Substitutions in an antibody Fv modelled against a sulfhydryl oxidase

The target is a sulfhydryl oxidase from Dinophyceae, possibly one domain of the full protein.

Target sequence: MSASLQTSNETTDICGAQWLLLWTTAAYSPEVPNRDEKEALETFFHKFQDLCRDGPYAHGYSRAVKEHGPPPVTSRRELMLWLCTAENRCLKAAGLATNRCRYFDLMSRWRYADGYL

Its site includes helical residues V65 to H68, R77, E78, L81, W82, T85, Y103 and F104, and loop residues such as E31, P70, P72 and R102. All structures and binding outcomes here come from computation, and none is measured.

Starting Fv: VH: DVQLQESGPSLVKPSQTLSLTCSVTGDSIRSRFQSWIRKFPGNRLEYMGFVFLGDNTEYNPSLKSRISITRDTSKNQYYLDLNSVTTEDTATYYCANGEPFYWGQGTLVTVSA VL: DIVLTQSPATLSVTPGNSVSLSCRASQSIRDFLHWYQQKSHESPRLLIKYATQSTSGIPSRFSGSGSGTDFTLSINSVETEDFGMYFCQQLLDDPFTFGGGTKLEIK

Predicted structure:
């Protein structure tokens, strides 16, 4: 009995979708954005509404903004490390192991090699 | 424009702690890398370490037992403490902010009895 | 630590000639390499970022090439203000080490 009763679509993980969007937007930003690129990134990251309400990442983005200030758009390295710090804040609060925030590892995880796009 | 200014003593005696301040104007240090680099006589550069968001630090292993990098975002300043100095710590010390770096002017610190 | 070996240690050149400076990494650093110029009593000045990318305010005679372990800074038609020290720095992994430098001097 039973597992077949679960064939309907489940709701999409909103926290997962939010963080995927945040990470991929950062990973595909320029290494050192020009003025127009900074303005676009600033609009996105500084006005982004935190949608995550449950689980270990609940309110994690908005709390990181309050504690650390808004994500920097001055370089991809600083932006991605800000996101890593924000994620680690959530993991630490949940009693989970945190990640060492290394730019090379984050780039390897979130961005394909140059020339893909 | 971002400007960085190192300040602190130009002369320190062996076994003492070398303490320097980097004052930053023109941008907030809150979400930027704050690095210290030194240049020895003979033009060798050494990356000493950084502090970043949430007071996360990474130090050069050669200095790990002696170095501390801290910051005060309300003053837009960050600091180097290097303990138990010897004459081999004589160098020009630079603070640097962000990536790519904005560099300070550098300050020569001489360690001498 | 990732070791950067710069060669030659000293390079003598007549102004107007072109030169190439080498930086070799002990392991692949992809394109995570910056080039700096440092003149006497001045702070390092960023010339080339991420191996090949130009920096605003730097003359176009400076260019960078390479990836992985072998990197080159090229200066076309050296001018008298170009004499000084040149350093590479890797930014792949902590500590973000520098090369030993190349002194560019007048022949």
């Amino acid at each position: 009995m039973s597992a077949s009763l679960q064939t309907s679509n489940e709701t999409t993980d909103i926290c997962g979708a939010q963080w995927l969007l945040l990470w991929t937007t950062a990973a595909y930003s320029p290494e050192v954005p020009n003025r127009d690129e900074k303005e676009a990134l600033e609009t996105f990251f500084h006005k982004f509404q935190d949608l995550c309400r449950d689980g270990p990442y609940a309110h994690g983005y908005s709390r990181a903004v309050k504690e650390h200030g808004p994500p920097p758009v001055t370089s991809r390295r600083e932006l991605m490390l800000w996101l890593c710090t924000a994620e680690n804040r959530c993991l630490k609060a949940a009693g989970l192991a945190t990640n060492r925030c290394r730019y090379f590892d984050l780039m390897s995880r979130w961005r394909y090699a140059d020339g893909y796009l | 424009d971002v400007q960085l200014q190192e300040s602190g003593p130009s002369l320190v005696k062996p076994s003492q702690t070398l303490s320097l301040t980097c004052s930053v104007t023109g941008d907030s240090i809150r979400s930027r890398f704050q690095s210290w680099i030194r240049k020895f006589p003979g033009n060798r550069l050494e990356y000493m370490g950084f502090v970043f968001l949430g007071d996360n630090t990474e130090y050069n292993p050669s200095l790990k037992s002696r170095i501390s990098i801290t910051r005060d975002t309300s003053k837009n300043q960050y600091y180097l403490d290097l303990n138990s100095v010897t004459t081999e710590d004589t160098a020009t010390y630079y603070c640097a902010n962000g990536e790519p770096f904005y560099w300070g002017q550098g300050t020569l610190v001489t360690v001498s009895a | 630590d990732i070791v950067l070996t710069q060669s030659p240690a000293t390079l003598s050149v007549t102004p107007g000639n072109s030169v190439s400076l080498s930086c070799r990494a002990s392991q692949s650093i992809r394109d995570f390499l910056h080039w700096y110029q440092q003149k006497s009593h001045e702070s390092p000045r960023l010339l080339i970022k991420y191996a090949t990318q130009s920096t605003s305010g730097i003359p176009s005679r400076f260019s960078g090439s390479g990836s992985g372990t072998d990197f080159t800074l090229s200066i076309n038609s050296v001018e008298t203000e170009d004499f000084g020290m040149y350093f590479c720095q890797q930014l792949l992994d902590d500590p973000f080490t520098f090369g030993g430098g190349t002194k560019l001097e007048i022949k």

Binder residues are marked HC (heavy chain) or LC (light chain) and numbered sequentially along each chain; unmarked residues are the target's. Each candidate is built on the template, the best design so far, and its substitutions carry forward only if it improves on it.

Candidate 1. Carrying HC F to Y at position 33, L to T at position 53 and D to E at position 55, the binder is predicted to bind better and becomes the template. In CDR-H2, HC T53 keeps the leucine's contacts with H68, W82 and T85 and adds a backbone hydrogen bond to T85, so a smaller, polar residue seems to fit here. HC Y33 still meets R77 and E78 but leaves L81, and HC position 55 has no steady contact either way. No single substitution can take the credit.

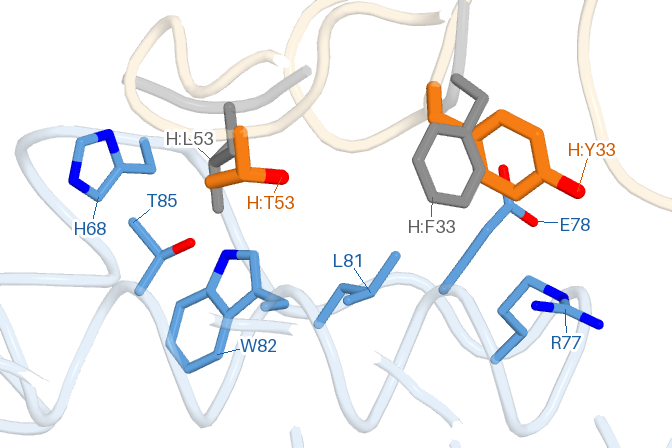
HC L53T and F33Y near H68, R77, E78, L81, W82 and T85, with old side chains gray, new ones orange and target residues blue. Only one of the repeated predictions is pictured each time, with dashes for its possible hydrogen bonds; the text counts only contacts that most of the models share.

Candidate 2. Against the target, the variant with HC S to N at position 31, R to K at position 32 and E to L at position 58 is predicted to perform worse. In CDR-H1, HC N31 adds hydrogen bonds to the backbone of H68 and P70. However, HC K32 loses the arginine's salt bridge to E78 and its contact with T74, while HC L58 trades a salt bridge to R100 for packing against R100 and R102. The lost charge pairing may outweigh the gains.

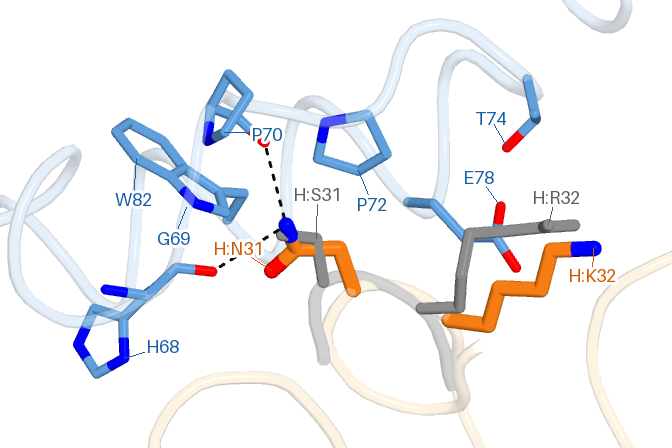
HC S31N and R32K beside H68, P70, P72, T74 and E78.

Candidate 3. The binder is changed by HC S to N at position 31, F to L at position 52 and E to L at position 58. A large impairment is predicted, with no reliable placement on the target. In the template, HC F52 rests against L81 and C101, and HC E58 pairs with R100. Without new contacts to inspect, the cause stays open.

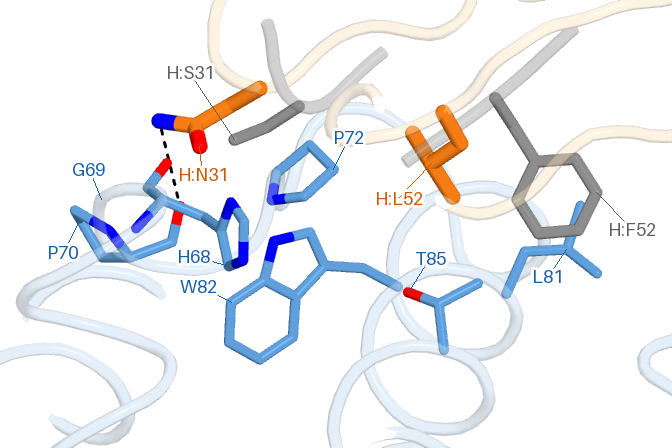
HC S31N and F52L with H68, P70, P72, L81, W82 and T85.

Candidate 4. When HC Y to G at position 33, HC N to Q at position 56 and LC D to F at position 31 are applied, binding should weaken greatly. The model finds no convincing arrangement. Glycine removes the ring lying against R77 and E78, and the longer glutamine may miss the hydrogen bond from HC N56 to T85. Removing the LC D31 charge near the like-charged E31 does not rescue the combination.

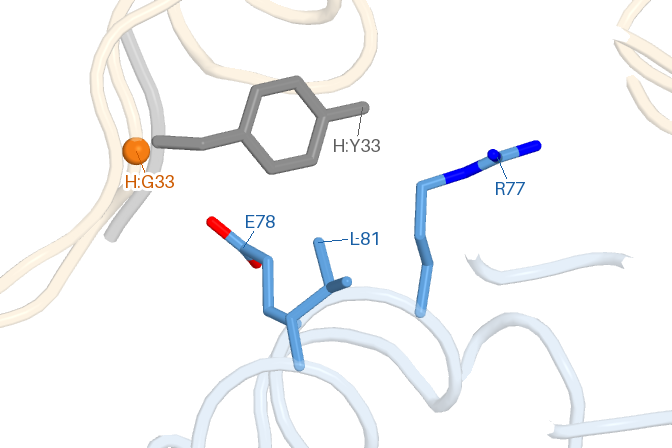
HC Y33G, laid onto the template's pose, with R77, E78 and L81.

Candidate 5. Carrying HC R to K at position 32, HC E to G at position 99 and LC P to I at position 95, the binder is predicted to bind far worse. Its position becomes uncertain. HC R32 and E99 (in CDR-H3) form salt bridges with the neighbors E78 and R77, respectively, so disturbing both plausibly loosens this patch. LC P95 has no steady contact, though proline may shape its loop.

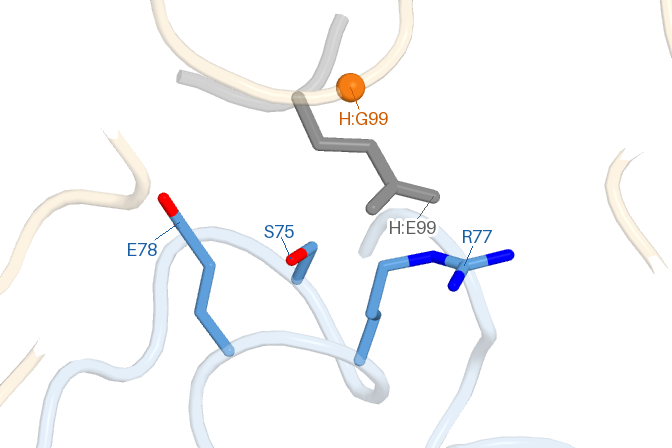
HC E99G near S75, R77 and E78.

Candidate 6. The variant with HC R to H at position 32, HC G to H at position 54, LC R to V at position 30 and LC Y to N at position 50 is predicted to perform far worse. No dependable complex emerges. Histidine, short and mostly neutral, is probably a poor partner for E78, and asparagine lacks the ring that LC Y50 lays against E31 and V32. The other replaced residues only graze the target.

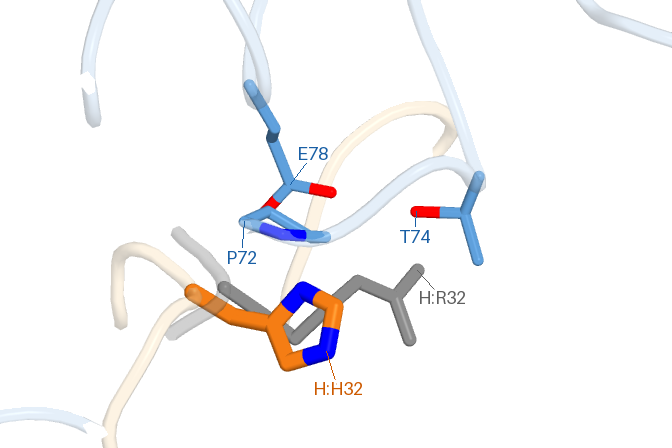
HC R32H beside P72, T74 and E78.

Candidate 7. The substitutions are HC S to N at position 31, HC R to K at position 32 and LC F to I at position 32. Predicted binding declines. HC N31 again hydrogen-bonds to the target's backbone, and HC K32 again touches E78 without a salt bridge, suggesting that lysine cannot match arginine's broad guanidinium group here. LC I32 also contacts F104 instead of Y103, so the blame may be shared.

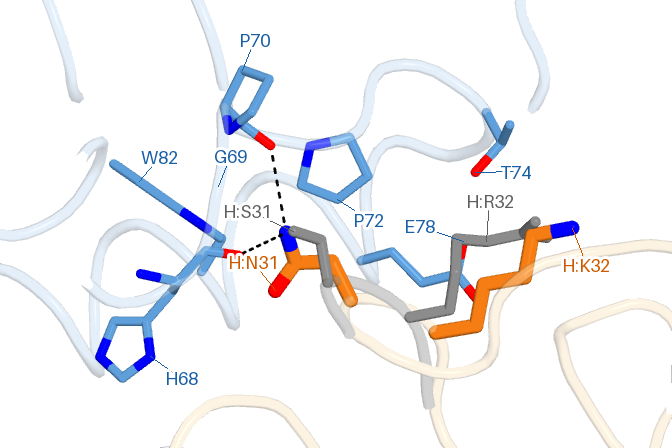
HC S31N and R32K with H68, P70, P72, E78 and W82.

Candidate 8. When HC G to K at position 54, LC S to L at position 54 and LC F to Y at position 96 are applied, binding should weaken. HC K54 loses the glycine's faint contacts with H68 and T85, LC L54 has no steady contact, and LC Y96 still only brushes R77. Elsewhere, HC E55 gains a salt bridge to K92, while HC R30 loses its hydrogen bond to H68 and HC Y33 leaves R77. These mixed shifts offer no clear explanation.

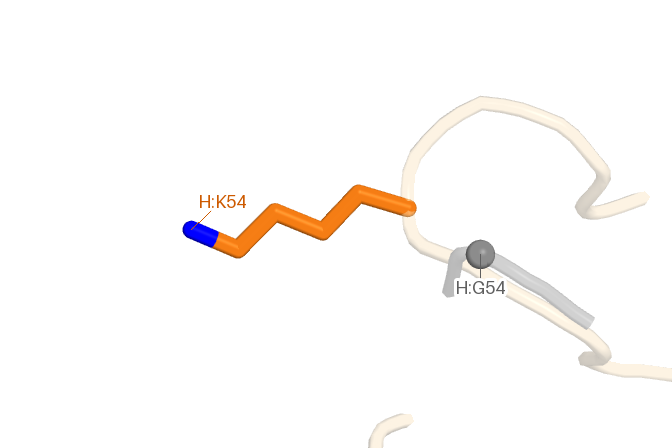
HC G54K, with the old binder laid onto the new pose and no target residue close enough to draw.

Candidate 9. Carrying HC S to N at position 31, HC F to L at position 52 and LC L to D at position 91, the binder is expected to bind far worse. It cannot be placed with confidence. LC L91, in CDR-L3, makes a backbone hydrogen bond to R77, and aspartate might be costly to bury there. Candidate 3 shares both HC substitutions, however, so the aspartate need not be responsible.

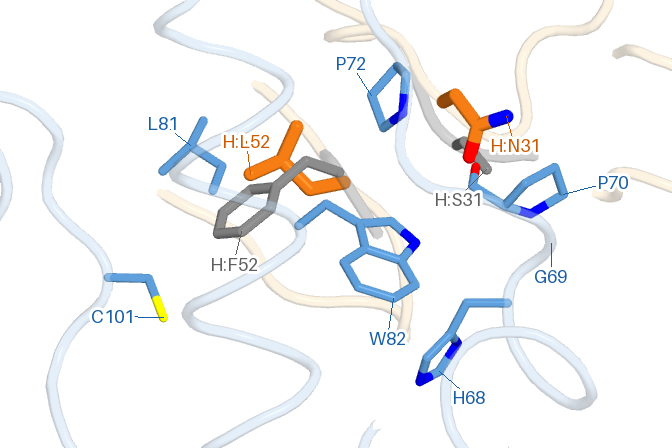
HC F52L and S31N, laid onto the template's pose, with H68, P70, P72, L81 and C101.

Candidate 10. The variant with HC R to K at position 30, plus LC F to L at position 32, L to E at position 92 and D to E at position 93, is predicted to perform far worse. Its docking is unresolved. HC R30 hydrogen-bonds to the backbone from K66 to H68, which lysine is less equipped to span. LC F32 and L92 cover Y103 and F104, aromatics unlikely to welcome glutamate, and LC D93 pairs with R102.

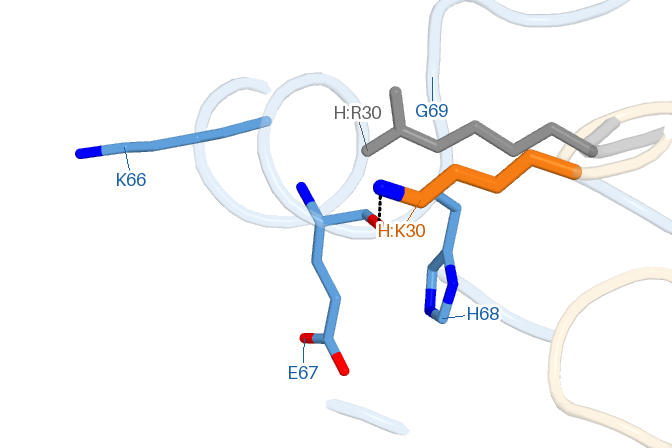
HC R30K near K66, E67, H68 and G69.

Candidate 11. The binder is changed by HC R to Y at position 30, G to Q at position 54 and E to K at position 99. A severe loss of binding is predicted, with no trustworthy orientation. Tyrosine probably cannot reproduce the hydrogen bonds of HC R30, and HC K99 puts a positive charge where glutamate pairs with R77, inviting repulsion.

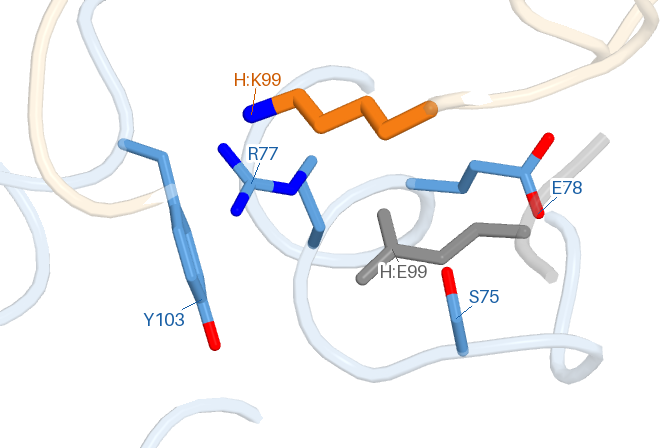
HC E99K, laid onto the template's pose, with S75, R77, E78 and Y103.

Candidate 12. When HC S to N at position 31, HC P to L at position 100, LC L to S at position 91 and LC D to Q at position 93 are applied, binding should strengthen, making this the template. HC N31 bonds to the backbone of H68 and P70, this time with HC R32 intact. LC S91 keeps the backbone hydrogen bond to R77, and LC F96 now settles against R77, perhaps using room the leucine frees. LC Q93 exchanges the R102 salt bridge for contact with F104. HC L100, like the proline, has no steady contact.

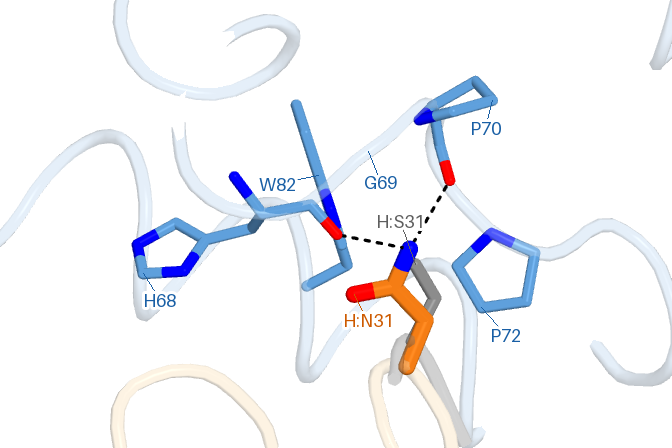
HC S31N beside H68, G69, P70, P72 and W82.

Candidate 13. Carrying HC F to L at position 52, HC E to L at position 58 and LC T to E at position 55, the binder is predicted to bind better and becomes the template. HC L52 keeps L81 and exchanges C101 for T85. HC L58 gives up R100 but stays against R102, whose long side chain offers nonpolar surface. LC position 55 remains without steady contact. Both leucines and HC N31 also occur in candidate 3, so their effect appears to depend on the surrounding sequence.

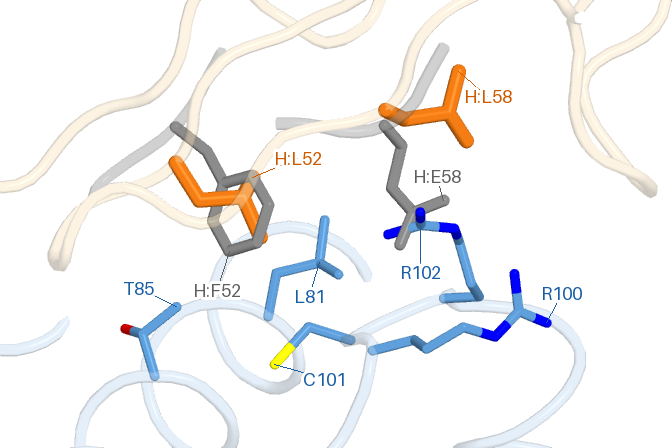
HC F52L and E58L with L81, T85, R100, C101 and R102.

Candidate 14. The variant with HC R to N at position 32, LC S to Y at position 91 and LC D to E at position 94 is predicted to perform far worse. It docks differently: HC N32 leaves E78 and merely skims L81, C101 and R102, LC Y91 meets K92 instead of R77, and LC E94 pairs with R89. These new contacts apparently cannot replace the grip on R77 and E78.

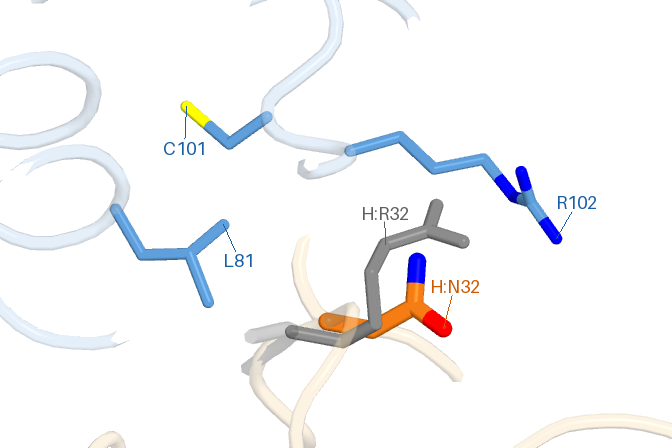
HC R32N, with the old binder laid onto the new pose, near L81, C101 and R102.

Candidate 15. The substitutions are HC Y to F at position 33, HC G to K at position 54, LC R to V at position 30 and LC S to L at position 91. Predicted binding drops sharply, and no placement is credible. HC Y33, against E78 and L81, loses its hydroxyl. Valine cannot keep the LC R30 salt bridge to D114, and leucine lacks the hydroxyl LC S91 offers R77. Even returning to starting residues may be costly in a changed background, though no cause is isolated.

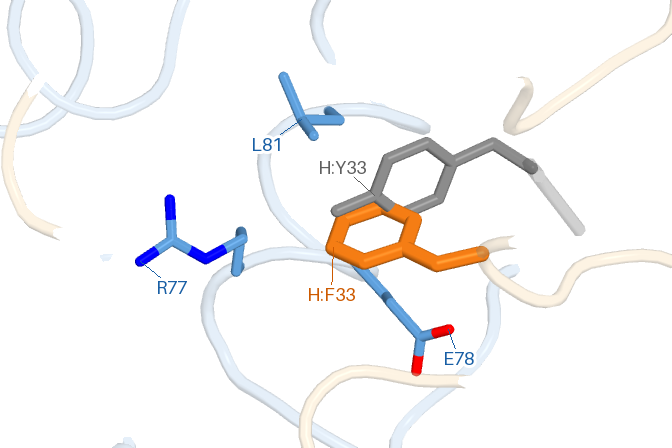
HC Y33F with R77, E78 and L81.

The best design is candidate 13, combining the substitutions of candidates 1, 12 and 13. It is predicted to bind far better than the start, with a confidently modelled interface.

Final Fv: VH: DVQLQESGPSLVKPSQTLSLTCSVTGDSIRNRYQSWIRKFPGNRLEYMGFVLTGENTLYNPSLKSRISITRDTSKNQYYLDLNSVTTEDTATYYCANGELFYWGQGTLVTVSA VL: DIVLTQSPATLSVTPGNSVSLSCRASQSIRDFLHWYQQKSHESPRLLIKYATQSESGIPSRFSGSGSGTDFTLSINSVETEDFGMYFCQQSLQDPFTFGGGTKLEIK

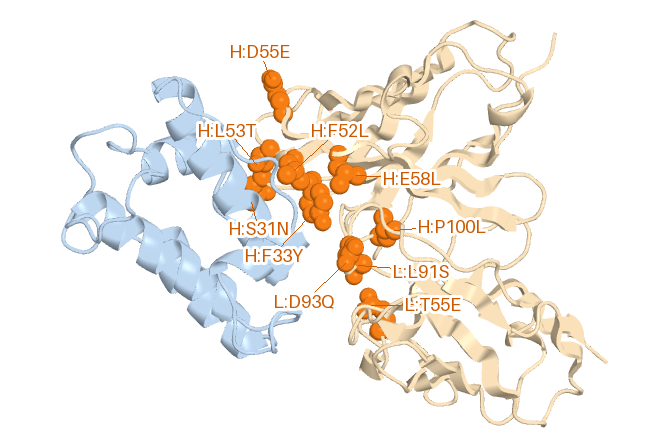
The final complex, target pale blue and binder pale orange, with side chains that differ from the start as orange spheres.

Because substitutions come in groups, each preference is an inference. Around R77 and E78, the predictions favor arginine at HC 32, an aromatic ring at HC 33, glutamate at HC 99 and a small hydroxyl side chain at LC 91. The backbone from K66 to P70 suits hydrogen-bond donors, namely HC R30 and N31. L81 and T85 suit nonpolar HC L52 beside polar HC T53 and N56. On the light chain, favored designs keep LC F32 and L92 against Y103 and F104, LC Y50 against E31, and LC R30 near D114.

The predictions disfavor replacing HC R30 or R32, even with lysine, removing or reversing the HC E99 charge, and enlarging HC G54. The salt bridges to R100 and R102 appear dispensable in the right background, whereas every improved design keeps the one to E78.